A patch that mixes positive charge, negative charge and scattered nonpolar groups poses an awkward chemical problem: a binder must cover the greasy parts while compensating every polar group it strips of water. The site studied here, on a thioredoxin domain-containing protein from Venturia, was such a patch, spread over helices, strands and loops.

Target sequence: MSLPVSTDSPTDLIAFLEAEPHPKYLVVYASPRPADGLSWCGDCRRAEPLISEKLVGEREGRVRVVLAGDEGEWRSPTNPYRKSPFLITALPTIIKVTQQQHASENHCCTDGQCSIDEEADGTVWTRLVEEDCFDEGKLEEFLREGKGDGR

The starting design was an 81-residue minibinder: QSEREAEYEFVLDALDDNEEALRKLKRRYRRLVRKVRNSNASAAAKRRRIRRLRRKYDLQIADIERNIRRLQRQLRKLEAQ

Predicted starting complex, target first:
Amino acid sequence: MSLPVSTDSPTDLIAFLEAEPHPKYLVVYASPRPADGLSWCGDCRRAEPLISEKLVGEREGRVRVVLAGDEGEWRSPTNPYRKSPFLITALPTIIKVTQQQHASENHCCTDGQCSIDEEADGTVWTRLVEEDCFDEGKLEEFLREGKGDGR
Amino acid sequence: QSEREAEYEFVLDALDDNEEALRKLKRRYRRLVRKVRNSNASAAAKRRRIRRLRRKYDLQIADIERNIRRLQRQLRKLEAQ
């Protein structure tokens, strides 16, 4: 079963990606052609089954899938997915958003210490791009969740 | 030819966007490190916070640098045609 395409605005997508629980994922595909309903991008067509296989299920509530537009819309310099914070350079792209959180810092205040902690513990955005999205080893490594190597 | 010019413009625009994002990221990192150094926290706490900042920003910088390298390769291909 494939992941449904979101109609959220770029602003709403940013809010979703920044909110807990993390990690959050944004998958960006080239839009389907009207004639056959398939993406105009061959790499997107190749990657979609594998991406769906990995993300459907337990992660599904933490995933959004969006369409970057037809070929003309993708080439436009004003395409929002080409701009910060998305900075997508090729299709397909998976953006992974993680957050460094510490359970002991569960308070909120207006002093400089709370402000410093918030800035230090903000989200981290990384990308898996184009042919890497249908390299199963790279995809599995990119999607790996958990604490990593124990720092 | 017109397609090559459009792709060239695409790559240059994307380079500009990513290079600006990289500059902003590095400036923010330096600002945050300075804030930590000037805070009232202990030396040990400052070292821990700077290490967290470094890990977070190093990951993001490396990611944007990969984007830039990809775009630079595309640009070289277009210029070689």

All structures and binding effects described here were computed, and none was measured experimentally.

At the start, the binder's first helix set Phe10 against the target's Trp74, Arg75 and Arg82, and paired Asp17 with target Lys83. Its second helix lay along the target's strand residues from Val124 to Val129. Each variant was made from the running best, initially this design, and compared with it.

The first variant was Leu32→Arg, in helix 1, where the leucine had only grazed target Glu119. The predicted binding outlook was neutral, and the change was not kept. The arginine rested against target Asp117 and Ala120, forming a salt bridge with the former. An exposed ion pair may repay little more than the cost of desolvating it.

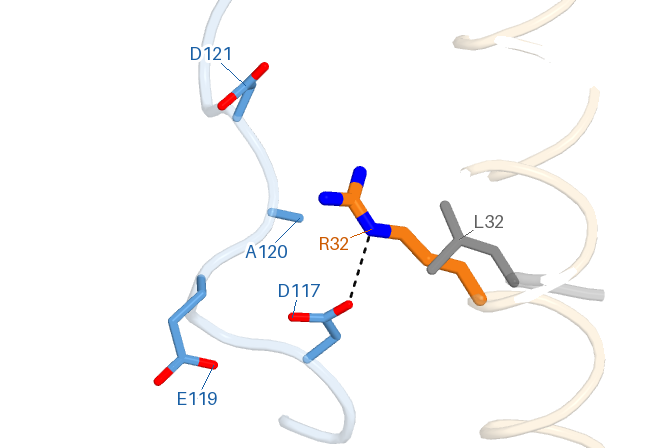
Leu32→Arg, with the old side chain in gray, the new one in orange, and target Asp117, Glu119 and Ala120 in blue. Here and below, any dashes link polar atoms that lie close in one sampled model; the text goes by what most predictions agree on, which may be fewer bonds.

Gln60→Val + Asp63→Ser altered helix 2. Gln60 had lain against target Val124, while Asp63 had touched target Thr126 and held Arg127 by a salt bridge and a backbone hydrogen bond. Predicted affinity fell, and the pair was dropped. Val60 found no lasting partner, and Ser63 made only a hydrogen bond to Arg127. The shorter side chains probably reached the strand less well, though neither change was tested alone.

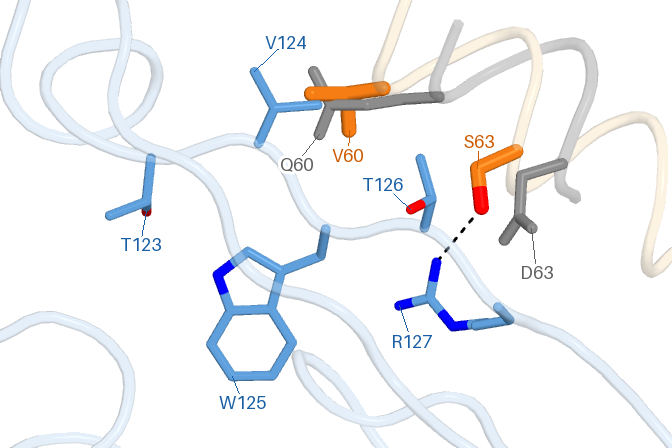
Gln60→Val + Asp63→Ser beside target Val124, Thr126 and Arg127.

Phe10→Tyr + Arg70→Val changed the ring lying against target Trp74, Arg75 and Arg82, and a helix 2 arginine resting on target Val129. With both in place, the binder was predicted to fall far short of the running best. The binder shifted: Tyr10 left Trp74 and Arg75, touched target Pro77 and hydrogen-bonded to Arg82, while Val70 met target Thr89. The added hydroxyl, the lost arginine or both could have been responsible.

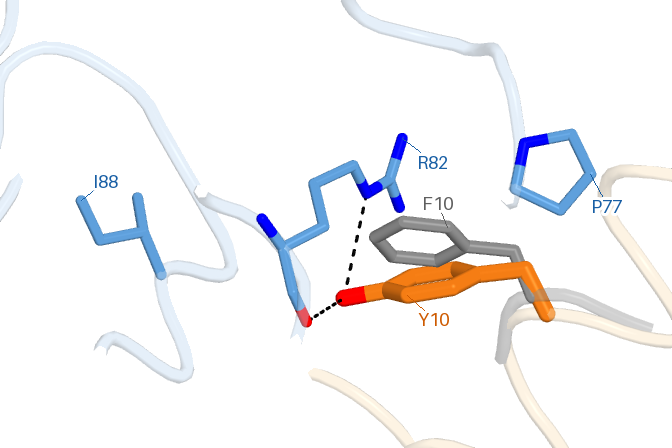
Phe10→Tyr near target Pro77, Arg82 and Ile88, with the old binder laid onto the new pose.

Lys56→Met replaced a helix 2 lysine that leaned on target Gln100. This variant was predicted to bind about as tightly as the running best and was not adopted. Methionine kept the same contact, suggesting that a long aliphatic chain could supply it without a charge.

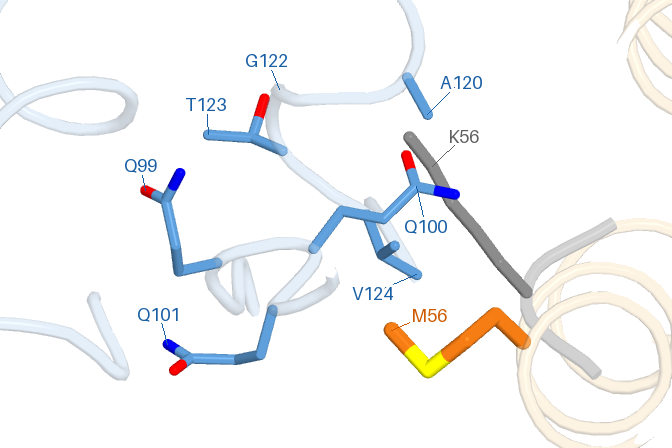
Lys56→Met among target Gln100, Ala120, Gly122 and Val124.

Asn67→Asp changed a helix 2 amide that touched target Thr89 and hydrogen-bonded to the backbone of target Leu87. The computed outlook was neutral, so the asparagine stayed. Aspartate lost that bond and only brushed its neighbours, while binder Phe10 gained contact with Thr89. The bond may have been worth little, or its loss may have been offset.

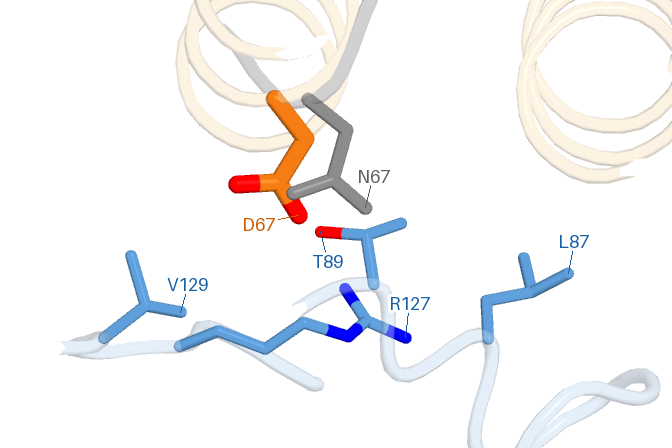
Asn67→Asp facing target Leu87, Thr89, Arg127 and Val129.

Arg52→His + Arg70→His replaced two helix 2 arginines, the first paired with target Glu105 and the second lying on target Val129. The result was a large predicted loss of affinity. His52 settled against target His102, and His70 hydrogen-bonded to target Glu130. Histidine is shorter than arginine and mostly uncharged, so it probably served these acidic surroundings poorly at one or both positions.

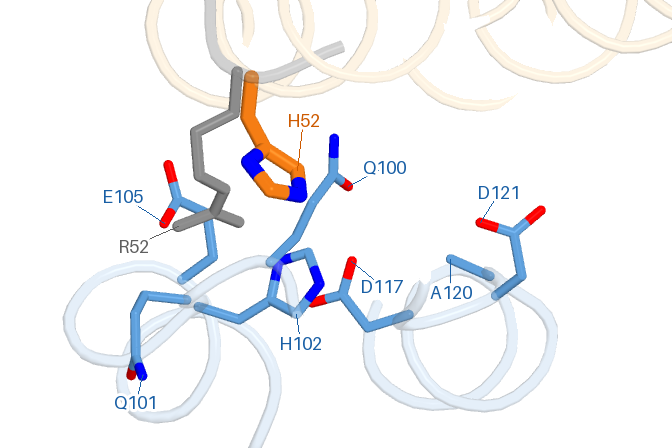
Arg52→His near target Gln100, His102 and Glu105.

Arg51→Phe + Arg70→Glu again changed the residue on target Val129, together with a helix 2 arginine that had no stable target contact. With these in place, the modelled binder underperformed the running best by a wide margin. Phe51 stayed out of contact, and Glu70 merely grazed target Thr89. Position 70 was the likelier cause, since a carboxylate there could be repelled by the target's Glu130, Glu131 and Asp132.

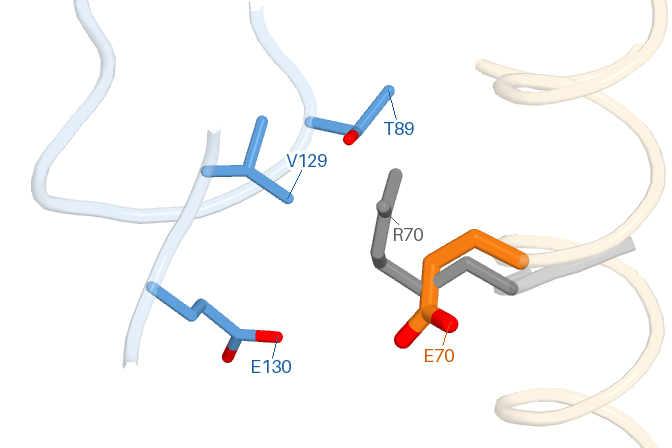
Arg70→Glu beside target Thr89, Val129 and Glu130.

Arg49→Glu + Leu53→Glu changed two helix 2 residues, neither in steady contact with the target. The variant was predicted to bind less tightly than the running best. Glu53 scarcely reached target Gln101, but the binder moved, and its Phe10 lost target Trp74 and Arg75. Added negative charge near the target's acidic stretch around Asp117 may have prompted the shift.

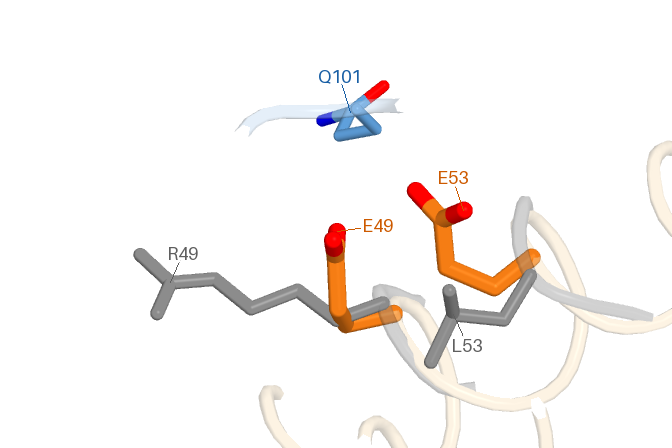
Arg49→Glu + Leu53→Glu near target Gln101, with the old binder superposed on the new pose.

Ala14→Glu + Lys35→Arg altered helix 1, where the alanine had brushed target Arg82 and the lysine had paired with target Glu119. The predicted outlook was negative, and the starting design remained the running best. Glu14 formed a salt bridge with Arg82, and Arg35 with target Asp117, yet the binder shifted and Phe10 came away from target Trp74. The new ion pairs apparently did not repay the disturbed fit.

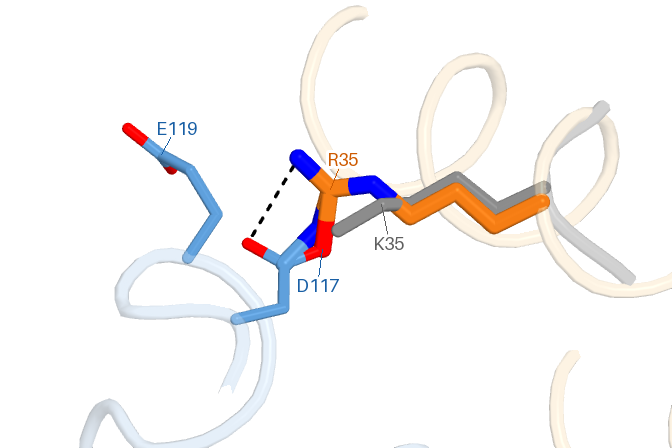
Lys35→Arg near target Asp117 and Glu119, with the old binder superposed on the new pose.

Arg49→Lys + Arg52→Trp changed one helix 2 arginine with no lasting partner and another that paired with target Glu105. Predicted affinity rose, and this variant became the running best. Trp52 nestled against target Gln100, Gln101, His102 and Ala120 and hydrogen-bonded to the Gln101 backbone. Lys49 hydrogen-bonded to His102 and paired with target Asp117, while binder Lys56 gained a bond to the Ala120 backbone. The broad indole plausibly buried more surface than arginine had, but the lysine may have shared the credit.

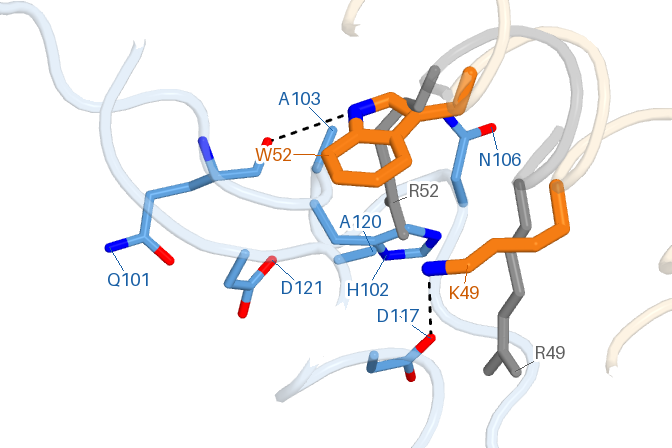
Arg49→Lys + Arg52→Trp among target Gln101, His102, Asp117 and Ala120.

Gln60→Met replaced the helix 2 glutamine lying on target Val124. With methionine in place, the binder was predicted to outbind the running best, and the change was carried forward. Met60 touched the same valine, and binder Phe10 gained target Thr89, although binder Leu32 lost target Ala120. A long nonpolar chain probably suited Val124 better than an amide did, while keeping the reach that valine had lacked at position 60.

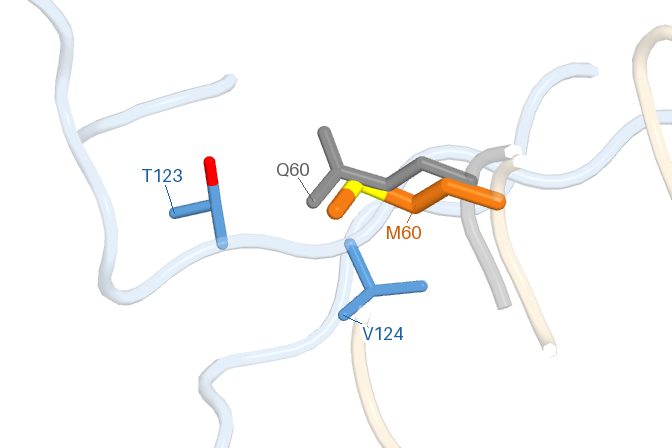
Gln60→Met beside target Thr123 and Val124.

Arg28→Lys + Gln74→Arg involved both helices. Arg28 had bonded to the backbone of target Glu119 and paired with target Asp121, whereas binder Gln74 had no steady partner. The variant was predicted to bind more tightly and became the running best. Lys28 simply lay against Glu119, Arg74 hydrogen-bonded to the backbone of target Thr89, and binder Leu32 regained target Ala120. Arginine's reach may have secured the far end of helix 2, but the two changes were not separated.

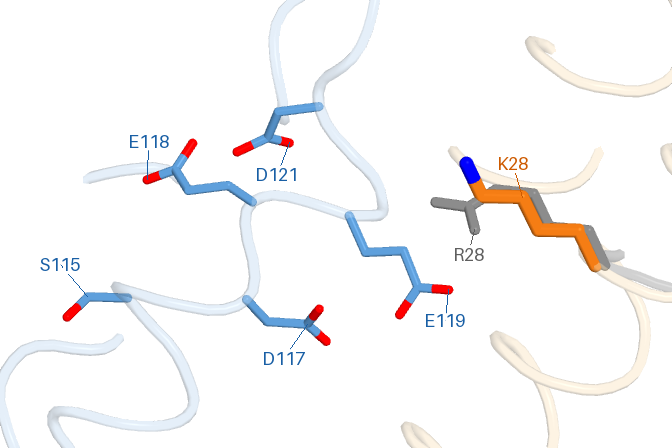
Arg28→Lys near target Asp117, Glu119 and Asp121.

Ala14→Leu + Lys56→Met changed an alanine that now grazed target Thr89 and a lysine that touched target Gln100 and Val124 and bonded to the backbones of Ala120 and Gly122. The modelled outlook was neutral, and neither change was kept. Leu14 met target Arg82 and Thr89, while Met56 retained the packing but lost the hydrogen bonds. Added nonpolar contact may have balanced that loss, or both effects may have been small.

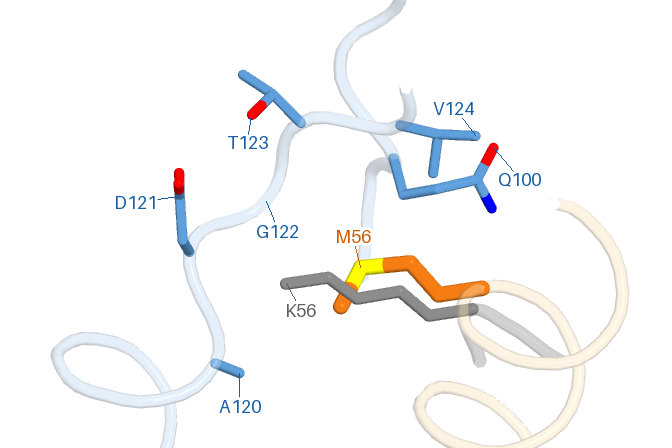
Lys56→Met facing target Gln100, Ala120, Gly122 and Val124.

Arg70→His + Leu71→Phe altered neighbours in helix 2. By now Arg70 both lay on target Val129 and formed salt bridges with Glu130, Glu131 and Asp132, while Leu71 touched target Thr89. Predicted affinity dropped sharply. The binder could not be placed reliably, so no new contacts could be read. Loss of the salt bridges was a plausible cause, though the bulkier Phe71 may also have interfered.

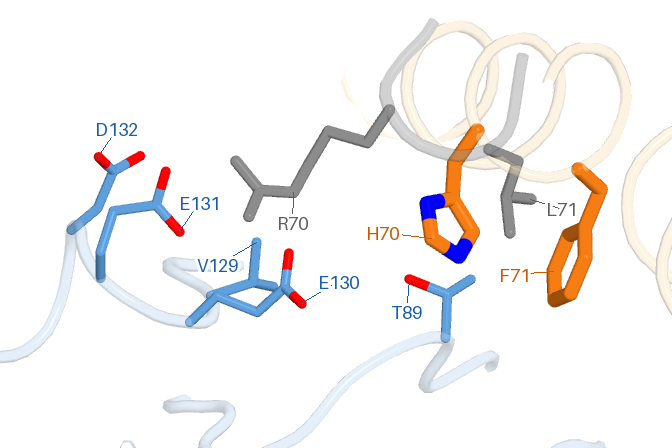
Arg70→His + Leu71→Phe with target Thr89, Val129, Glu130, Glu131 and Asp132.

Phe10→His + Ala45→Val changed the ring seated against target Trp74, Arg82 and Thr89, and a helix 2 alanine with no lasting contact. With these in place, the binder was expected to trail far behind the running best. His10 left Trp74 and Thr89 for target Arg75 and Pro77, bonding to the Arg75 backbone. Val45 still had no partner, so the more polar ring was the likelier culprit.

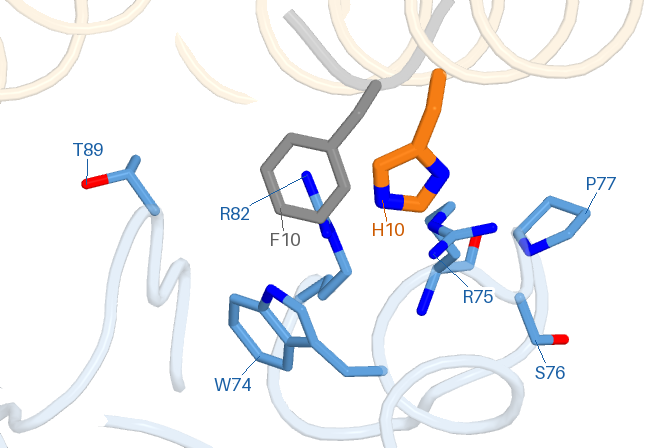
Phe10→His among target Trp74, Arg75, Pro77, Arg82 and Thr89.

Phe10→Gln + Leu71→Gly replaced that same ring and the leucine on target Thr89. This variant was predicted to bind far less tightly than the running best. Gln10 still touched target Trp74 and hydrogen-bonded to Arg82, while Gly71 lost contact. An amide probably could not replace aromatic packing, and glycine may also have loosened the helix.

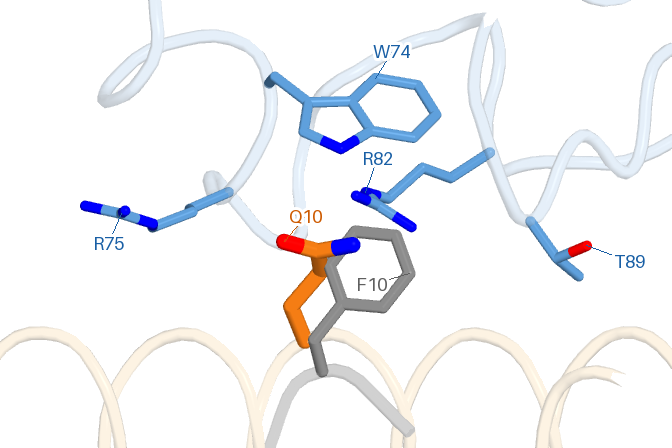
Phe10→Gln beside target Trp74, Arg75, Arg82 and Thr89.

Glu3→Arg + Ala6→Ser altered the beginning of helix 1, where both residues only brushed target Arg75. The predicted outlook was neutral, and the running best stood. Arg3 had no stable contact and Ser6 remained marginal, suggesting that this edge contributed little.

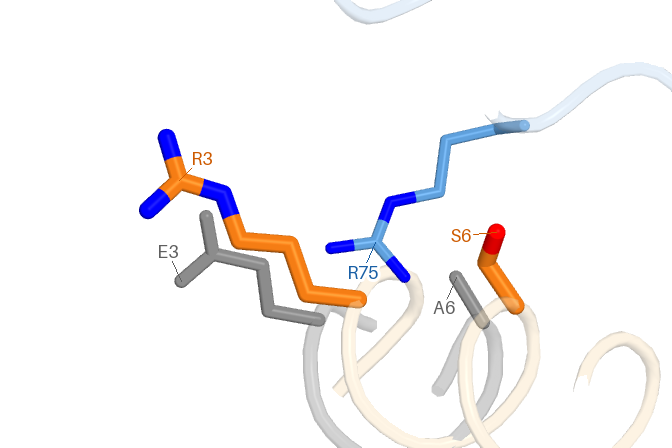
Glu3→Arg + Ala6→Ser near target Arg75.

Leu59→Gln changed a helix 2 leucine in glancing contact with target Gln100 and Val124. Predicted affinity was on a par with the running best, and the leucine was retained. Glutamine rested against Val124, but a polar group probably gained little from that nonpolar surface.

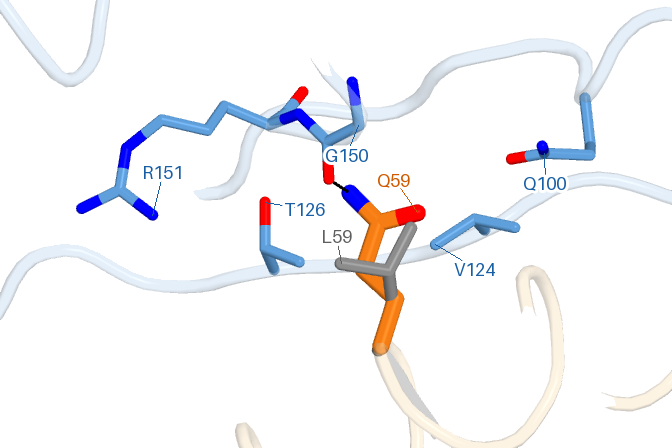
Leu59→Gln beside target Gln100, Val124 and Thr126.

The overall best design carried Arg28→Lys + Arg49→Lys + Arg52→Trp + Gln60→Met + Gln74→Arg. It was predicted to bind far better than the starting design, and its interface was modelled with confidence.

Its sequence: QSEREAEYEFVLDALDDNEEALRKLKRKYRRLVRKVRNSNASAAAKRRKIRWLRRKYDLMIADIERNIRRLQRRLRKLEAQ

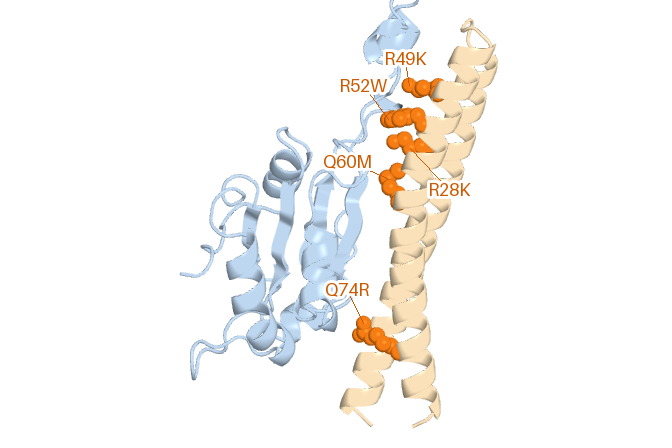
The whole final complex, with the target in pale blue, the binder in pale orange and the side chains that differ from the start as orange spheres.

The predictions favored a binder with large nonpolar side chains spaced along the site: Phe10 against target Trp74, Arg82 and Thr89, Trp52 against target Gln100, His102 and Ala120, and Met60 on target Val124. Among the retained changes, only Met60 was tested alone, since Trp52 came with Lys49, and Arg74, which reached the target's Thr89 backbone, came with Lys28. The favored charges complemented the target locally, with binder Arg70 at the acidic Glu130 to Asp132, binder Asp63 at Arg127, and binder Asp13 and Asp17 at the basic patch of Arg82 and Lys83. Binder positions 3, 6, 32, 56, 59 and 67 tolerated the substitutions tried.

On the evidence of paired changes, the predictions argued most strongly against putting a more polar residue in place of Phe10 or giving up the long, positive side chain of Arg70. They also disfavored shortening binder positions 60 and 63 together, placing acids at 49 and 53, and adding salt bridges at the price of unseating Phe10 from target Trp74.